# Substitutions in a nanobody directed at a virion protein

The target was a virion protein, possibly a single domain of it, and the binder was a nanobody (VHH) of 118 residues. The site spanned several target strands and loops and presented a mixture of aromatic, aliphatic and polar side chains.

Target sequence: MVELGYFSKTWVVDVTAASDVFANPGNGQTFMLRADRKIHIARSVDNNAEATTGDCLLLADEPASFAMEVGGSIAFILADGETDGKIFITQVN

Starting binder sequence: QVQLVESGGGLVQAGGSLRLSCVVSGSTIDNYNIGWYRQAPGKQRELVAAIYVDGAIYYVDSVKGRFTISKDNAKKTVYLQMNSLKPEDTADYFCNLAPVIGRRINVWGQGTQVTVSS

The two are predicted to dock like this:
């Protein structure tokens, strides 16, 4: 059984054809991500993740949960054929 | 333009103490993940201690209980208090500011050398 914690803070971030990053704002936290476009994501153990169109694909409006390493990050980039959009990253406590 | 100036390094006997400072200009430090990194010759840079935006604090296992990271937002200064120093702590020490969103600001000064003699 997977339990969601409290939904405490959401970052709203632009997603474009250039890879960009969300760095862990804390220590060992769980996050929920949703995008309004198809995107690719990649995680890294450091604060400088890079995403390419060869990385994990997330469909528009399908939430995904993930944890980040201490000092880690997640990167994101638009899937081919998408226009610029938004990513919503929510801290789950 | 954001700039970071590390100071406080030097030569110290094993068991001794040093206090490193990192003065930040060109930005506040309130909303950044803040870290101290070290790099010994021939090794990759490693994160030693960090203060995260949410207030959480991290230390690498080898320094827990000996090092203390702190900051003064008004002075835009980050500190690393290093106690009970060991020869394996010998390295160049660098501070770093990274935003939560967007590419990490890779601002490196010259660093400050810490040498721990036995």
């Amino acid at each position: 059984m997977v339990e969601l914690g409290y939904f405490s803070k959401t970052w709203v971030v632009d997603v474009t054809a250039a890879s960009d990053v969300f760095a862990n704002p804390g220590n060992g936290q769980t996050f929920m991500l949703r995008a309004d476009r198809k995107i690719h994501i990649a995680r890294s153990v450091d604060n400088n993740a890079e995403a390419t169109t060869g990385d994990c694909l997330l469909l528009a409006d399908e939430p995904a949960s993930f944890a980040m390493e201490v000092g880690g990050s997640i990167a994101f980039i638009l899937a081919d054929g998408e226009t610029d959009g938004k990513i919503f990253i929510t801290q789950v406590n | 333009q954001v700039q970071l100036v590390e100071s406080g390094g030097g030569l110290v006997q094993a068991g001794g103490s040093l206090r490193l400072s990192c003065v930040v200009s060109g930005s506040t430090i309130d909303n950044y993940n803040i870290g101290w990194y070290r790099q010994a010759p021939g090794k990759q840079r490693e994160l030693v201690a960090a203060i995260y935006v949410d207030g959480a604090i991290y230390y690498v296992d080898s320094v827990k209980g000996r090092f203390t990271i702190s900051k003064d937002n008004a002075k835009k200064t980050v500190y690393l208090q290093m106690n009970s120093l060991k020869p394996e702590d010998t390295a160049d020490y660098f501070c770093n500011l990274a935003p939560v969103i967007g590419r990490r600001i890779n601002v490196w000064g010259q660093g400050t050398q810490v040498t721990v003699s036995s």

All structures and binding outcomes were computed, and none was tested by experiment. Residues were numbered sequentially along each chain, not by an antibody scheme. Each design introduced substitutions into the incumbent, the best binder up to that point. The first incumbent was the starting nanobody, which could not be placed reliably on the target.

## The CDR2 and CDR3 loops

Design 1 combined Y52T and D54S in CDR2 with V100Y and R103H in CDR3, all at positions with no assignable starting contacts. Carrying these substitutions, the nanobody was predicted to bind worse than the incumbent. Its placement also remained uncertain, so contacts could not explain the decline.

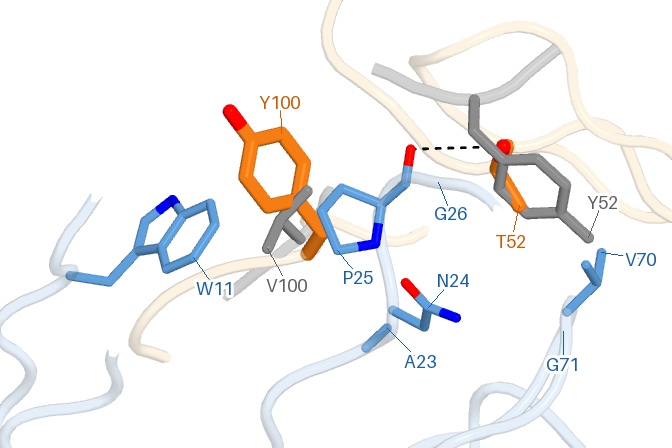
V100Y and Y52T, with old side chains in gray, new ones in orange, and target residues including Trp11, Pro25 and Val70 in blue. Throughout, dashed lines are the polar contacts of just the one model drawn; some don't hold up in repeat predictions, and the text doesn't count them.

Design 2 made A56G and Y58N in CDR2 and A98R and V100I in CDR3, again without known contacts for the old residues. Together they gave an improved predicted affinity, and this design became the incumbent. The binder now adopted a defined position. Its Arg98 lay against target Asn47 and hydrogen-bonded to it, while its Ile100 rested on target Trp11 and Pro25 and made a main-chain hydrogen bond with target Ala23. Binder Gly56 and Asn58 only grazed the surface. The CDR3 contacts may have anchored the loop, or the smaller CDR2 residues may have relieved crowding, but no substitution was tested alone.

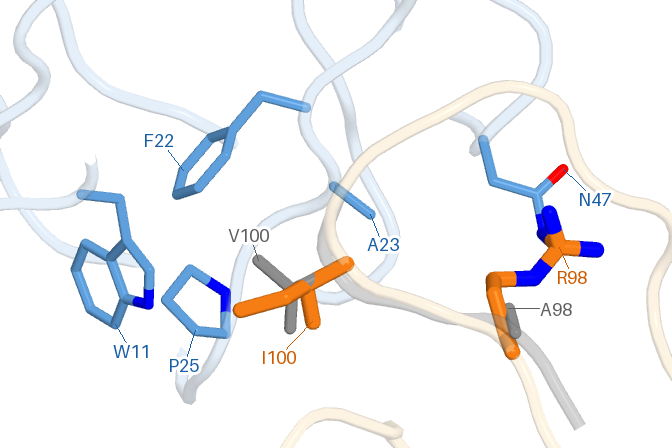
V100I and A98R with target Trp11, Phe22, Ala23, Pro25 and Asn47.

Design 3 carried R103K and N106R. Binder Arg103 had formed a salt bridge with target Glu50, hydrogen-bonded to Ser19, Asp20 and Ala49, and lain against Asp20 and Val21. Binder Asn106 had only brushed target Asn47. The variant tied with the incumbent on predicted affinity and was not kept. Lys103 retained the salt bridge and contacted target Ser19 and Val21 without the hydrogen bonds, while Arg106 stayed peripheral. The conserved positive charge may have sufficed, although a new hydrogen bond from binder Arg98 to the backbone of target Gly71 could have offset a loss.

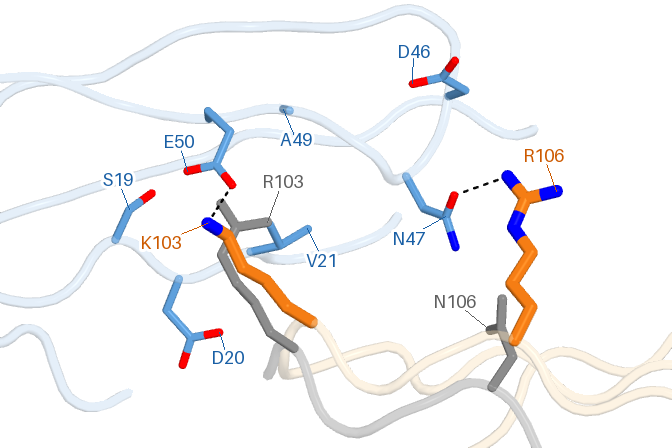
R103K and N106R with target Ser19, Asp20, Val21, Asn47 and Glu50.

## The surface around target Pro25 and Trp11

Design 4 introduced Y52K and D54G. Binder Tyr52 had covered target Gly26 and Asn27, and binder Asp54 had contacted target Pro25 and Gly26, with a main-chain hydrogen bond to Pro25. Predicted affinity stood far below that of the incumbent, and the binder lost its defined position. Lysine lacks a flat ring to lay against a loop and glycine makes a backbone more flexible, so either could have unsettled CDR2.

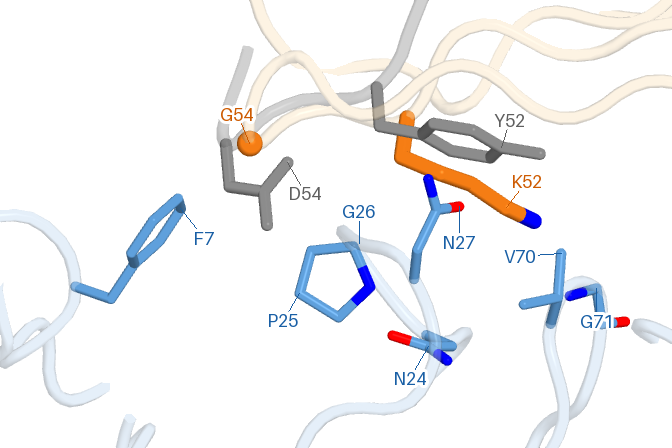
Y52K and D54G with target Pro25, Gly26, Asn27 and Val70.

Design 5 was built with R98Y and I100M, replacing the arginine that bonded to target Asn47 and the isoleucine seated on target Trp11 and Pro25. It was predicted to be much the weaker binder. No reliable complex emerged. A rigid ring at binder position 98 or a longer chain at 100 may have fitted poorly.

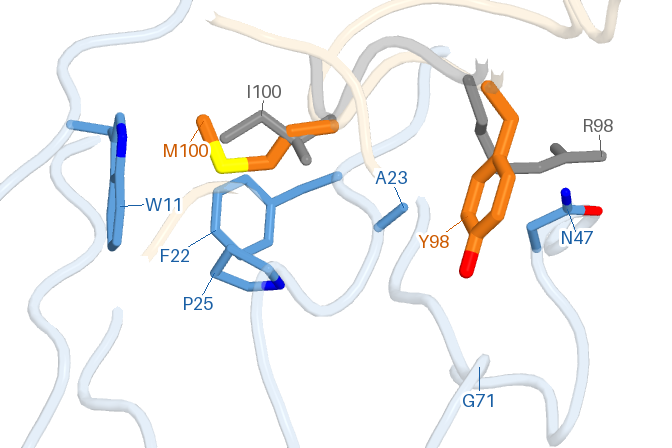
I100M and R98Y with target Trp11, Phe22, Pro25 and Asn47.

Design 6 paired R98V, at the same contact with target Asn47, with I101F, where the isoleucine had rested on target Val13 and Phe22. Computed affinity was essentially unchanged, and the incumbent was retained. Binder Val98 still touched target Asn47 but made no hydrogen bond, and Phe101 met target Trp11 and Val13. The arginine's hydrogen bond thus appeared dispensable, unless the phenylalanine compensated for it.

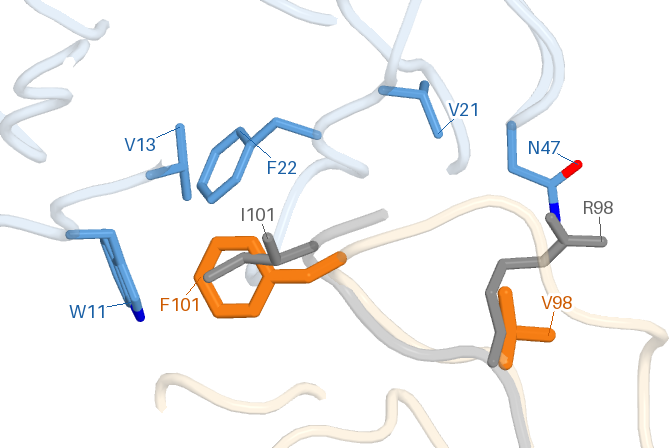
I101F and R98V with target Trp11, Val13, Phe22 and Asn47.

Design 7 made Y52H and I100W, altering the binder's contacts with target Gly26 and Asn27 and with target Trp11 and Pro25, respectively. With this pair, the nanobody was expected to bind far worse than the incumbent. It could no longer be positioned with confidence. Tryptophan may have been too large where the two backbones paired, although the more polar histidine could also have contributed.

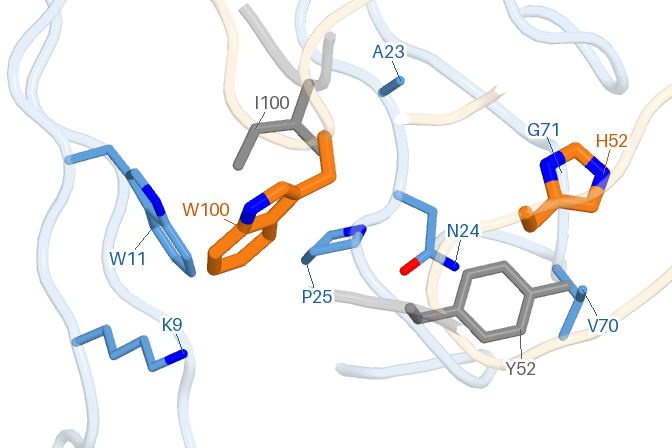
I100W and Y52H with target Trp11, Ala23, Pro25 and Val70.

Design 8 combined N33G in CDR1 with Y52G. Binder Asn33 had hydrogen-bonded to the backbone of target Asn24 and touched Pro25, next to the stretch covered by binder Tyr52. The substitutions compromised predicted affinity and left the binding geometry unresolved. Removing both side chains probably withdrew support from this target loop.

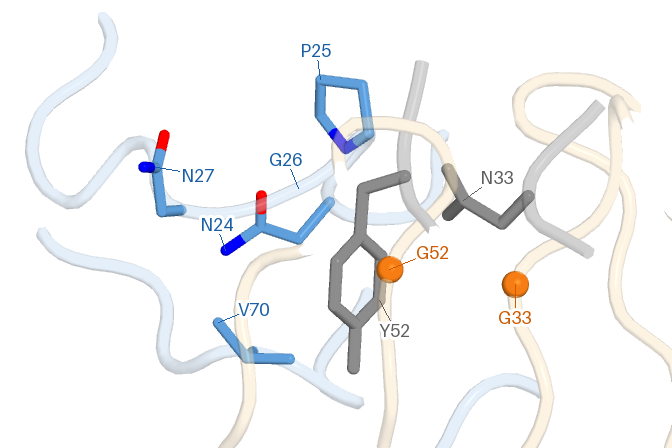
Y52G and N33G with target Asn24, Pro25, Gly26 and Asn27.

Design 9 carried Y52F and I100V, removing the hydroxyl from the ring on target Gly26 and Asn27 and restoring the starting valine beside target Trp11 and Pro25. The variant won on predicted affinity and became the incumbent. Binder Phe52 lay against target Pro25, Gly26, Val70 and Gly71, while Val100 contacted target Phe22 and Pro25 and kept the main-chain bond to Ala23. Elsewhere, binder Asn58, Asn96 and Arg98 gained contacts with target Val70, Asn47 and Val21, respectively, and binder Val53 and Asp54 lost some packing. The slightly smaller side chains may jointly have let the loops settle more closely.

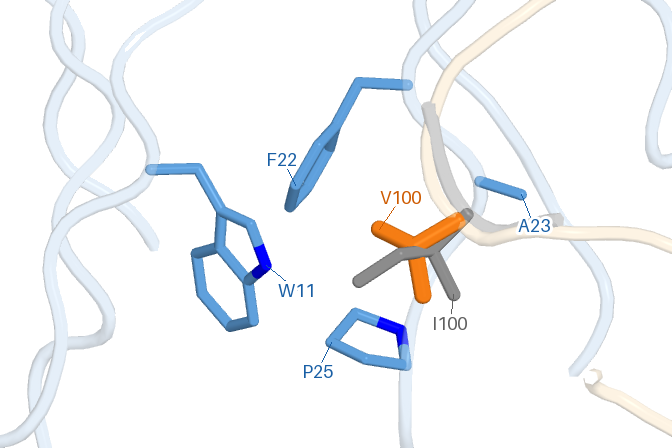
I100V with target Trp11, Phe22, Ala23 and Pro25.

## The CDR2 edge and the CDR3 polar contacts

Design 10 introduced G56A and I57D. Binder Gly56 had skimmed target Asn27, to which the backbone of binder Ile57 had hydrogen-bonded. Modeled affinity stood below that of the incumbent. Ala56 remained marginal, and Asp57 made no lasting contact. Binder Asn58 and Asn96 lost hydrogen bonds to target Asn27 and Asn47, and binder Asp54 lost its packing against target Pro25. The added charge or the loss of glycine's flexibility may have shifted CDR2.

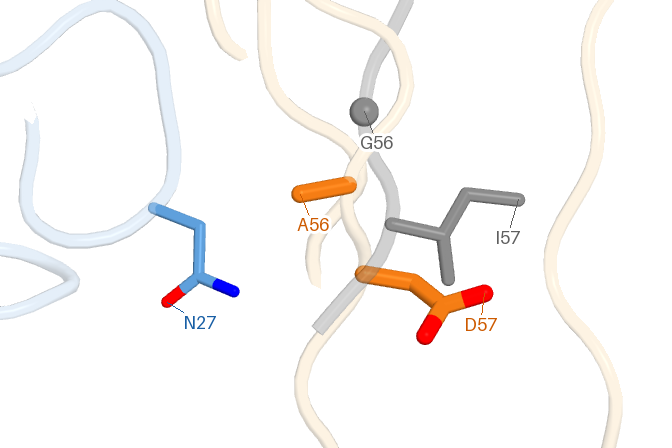
I57D and G56A with target Asn27.

Design 11 was built with D54E and P99S. Binder Asp54 had touched target Pro25 and bonded to its backbone, whereas binder Pro99 had scarcely reached target Ala23. The variant was predicted to be much the stronger binder and became the incumbent. Glu54 kept the Pro25 contacts, reached target Trp11 and formed a salt bridge with target Lys9. Binder Arg98 gained a hydrogen bond to target Asn48 but left Val21, and binder Arg103 lost its backbone bond to target Asp20. The longer reach at position 54 was a plausible cause, although Ser99, still hardly in contact, could have helped by relaxing CDR3.

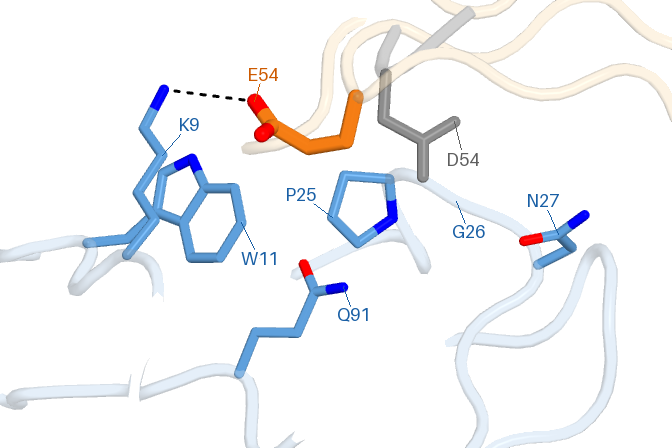
D54E with target Lys9, Trp11 and Pro25.

Design 12 combined I57R, R98A, R103Y and N106I. In the incumbent, Ile57 had only grazed target Asn27, Arg98 had hydrogen-bonded to target Asn47 and Asn48, Arg103 had held the polar network around target Ser19 and Glu50, and Asn106 had bonded to target Asn47. Computed affinity fell sharply, and no dependable placement was found. Stripping several polar groups from CDR3 at once was a likely cause, though the individual effects could not be separated.

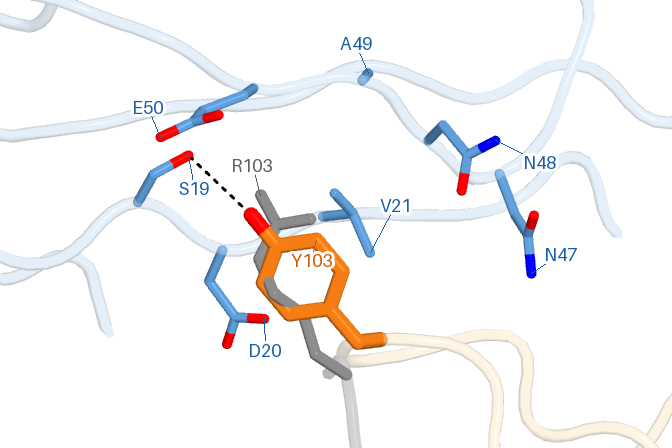
R103Y with target Ser19, Asp20, Asn48 and Glu50.

## The Trp11 face and the Glu50 loop of the target

Design 13 made the single substitution E54L, replacing the glutamate that paired with target Lys9 and touched Trp11 and Pro25. Carrying leucine, the nanobody was predicted to bind better, and it became the incumbent. Leu54 gave up the salt bridge, kept the main-chain bond and nestled among target Trp11, Pro25, Gly26, Gln29, Phe31 and Gln91. Binder Phe52 also gained contact with target Asn27. Burying a nonpolar side chain here was apparently worth more than the charge pair, which has to compete with water.

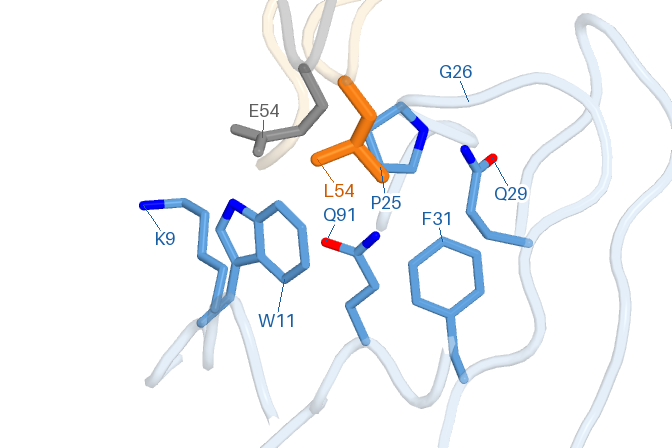
E54L with target Lys9, Trp11, Pro25, Gln29, Phe31 and Gln91.

Design 14 placed L54R in the same pocket, between target Trp11, Pro25 and Phe31. The substitution severely compromised predicted affinity, and the complex was no longer well defined. Arginine probably forfeited the leucine's nonpolar fit while bringing a positive charge near target Lys9.

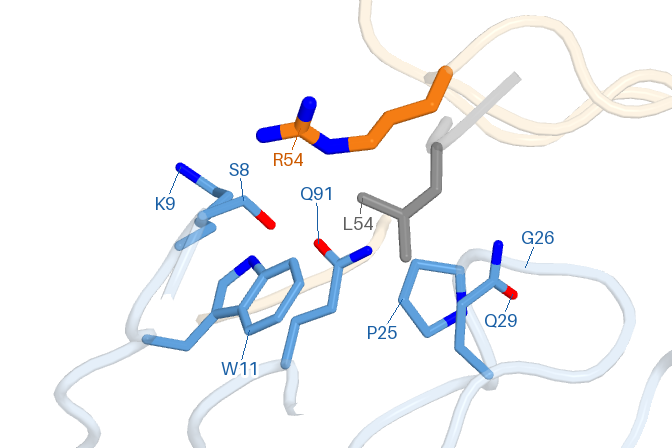
L54R, laid onto the earlier design's pose, with target Lys9, Trp11, Pro25 and Gln91.

Design 15 carried I101L, where the binder's isoleucine had rested on target Trp11, Val13 and Phe22. The variant tied on modeled affinity and was not carried forward. Leucine met the same residues, suggesting that this hydrophobic patch was insensitive to side-chain branching.

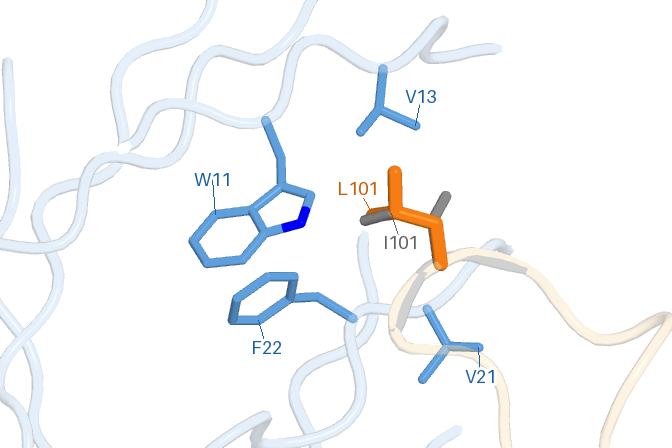
I101L with target Trp11, Val13, Val21 and Phe22.

Design 16 paired N58S with R103V. Binder Asn58 had lain against target Val70, and binder Arg103 had engaged target Ser19 to Val21 and Asn48 to Glu50. Predicted affinity stood far below that of the incumbent. Ser58 only brushed target Asn27 and Val70, and Val103 kept just a glancing contact with target Asp20. Binder Leu54 also lost target Phe31, and binder Arg98 lost its bond to target Asn48. Loss of the salt bridge and hydrogen bonds at position 103 seemed the likelier cause, but a contribution from N58S could not be excluded.

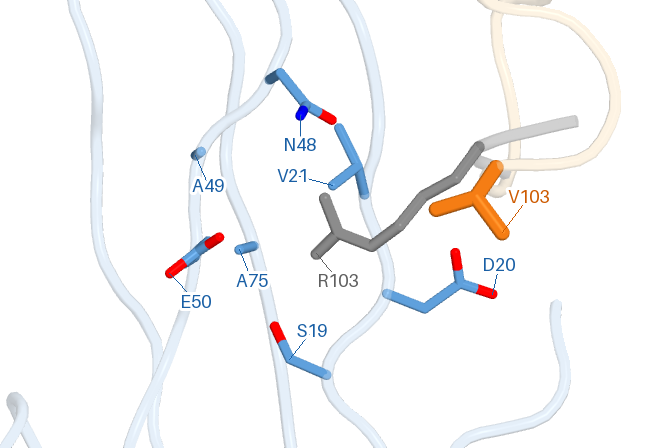
R103V with target Ser19, Asp20, Val21, Asn48 and Glu50.

Design 17 was built with L54F, N58P, R98H and R103Y. The old residues had respectively filled the pocket beside target Trp11, touched target Val70, bonded to target Asn47 and Asn48, and paired with target Glu50. The variant was predicted to be by far the weaker binder. It had no trustworthy placement, so contacts could not distinguish among a crowded pocket, a backbone constrained by proline and the loss of both arginines.

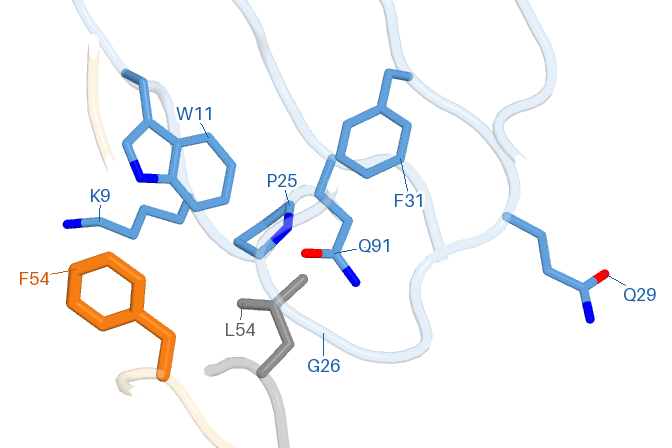
L54F with target Trp11, Pro25, Gln29, Phe31 and Gln91.

## The interface as a whole

Design 13 was the best overall, with a confidently modeled interface and predicted binding far better than that of the starting nanobody. It differed from the start by Y52F, D54L, A56G, Y58N, A98R and P99S.

Final binder sequence: QVQLVESGGGLVQAGGSLRLSCVVSGSTIDNYNIGWYRQAPGKQRELVAAIFVLGGINYVDSVKGRFTISKDNAKKTVYLQMNSLKPEDTADYFCNLRSVIGRRINVWGQGTQVTVSS

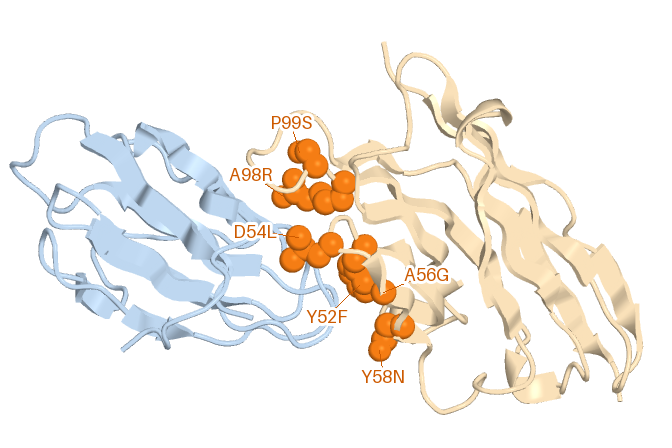
The whole final complex, with the target in pale blue, the binder in pale orange and the side chains that differ from the start as orange spheres.

The predictions favored closely fitted nonpolar side chains around target Trp11, Phe22 and Pro25. In the binder, this meant leucine at 54, the only gain traced to a single substitution, along with phenylalanine at 52 and a compact branched residue such as valine at 100. Position 101 accepted isoleucine or leucine, and also phenylalanine in a paired substitution. Main-chain hydrogen bonds from binder positions 53, 54, 100 and 102 to target Pro25, Ala23 and Val21 aligned the loops, and binder Asn33 bonded to the backbone of target Asn24.

On the polar side, the predictions favored a long, positively charged residue at binder position 103, facing target Glu50. Binder Asn96, Arg98 and Asn106 supplied hydrogen bonds around target Asn47, although valine was tolerated at 98 in one design. The clearest choice to avoid was arginine at 54. On the less direct evidence of combined substitutions, the predictions also disfavored bulky residues at 100, small or charged residues or histidine at 52, aspartate at 57 alongside alanine at 56, and removal of the charge at 103.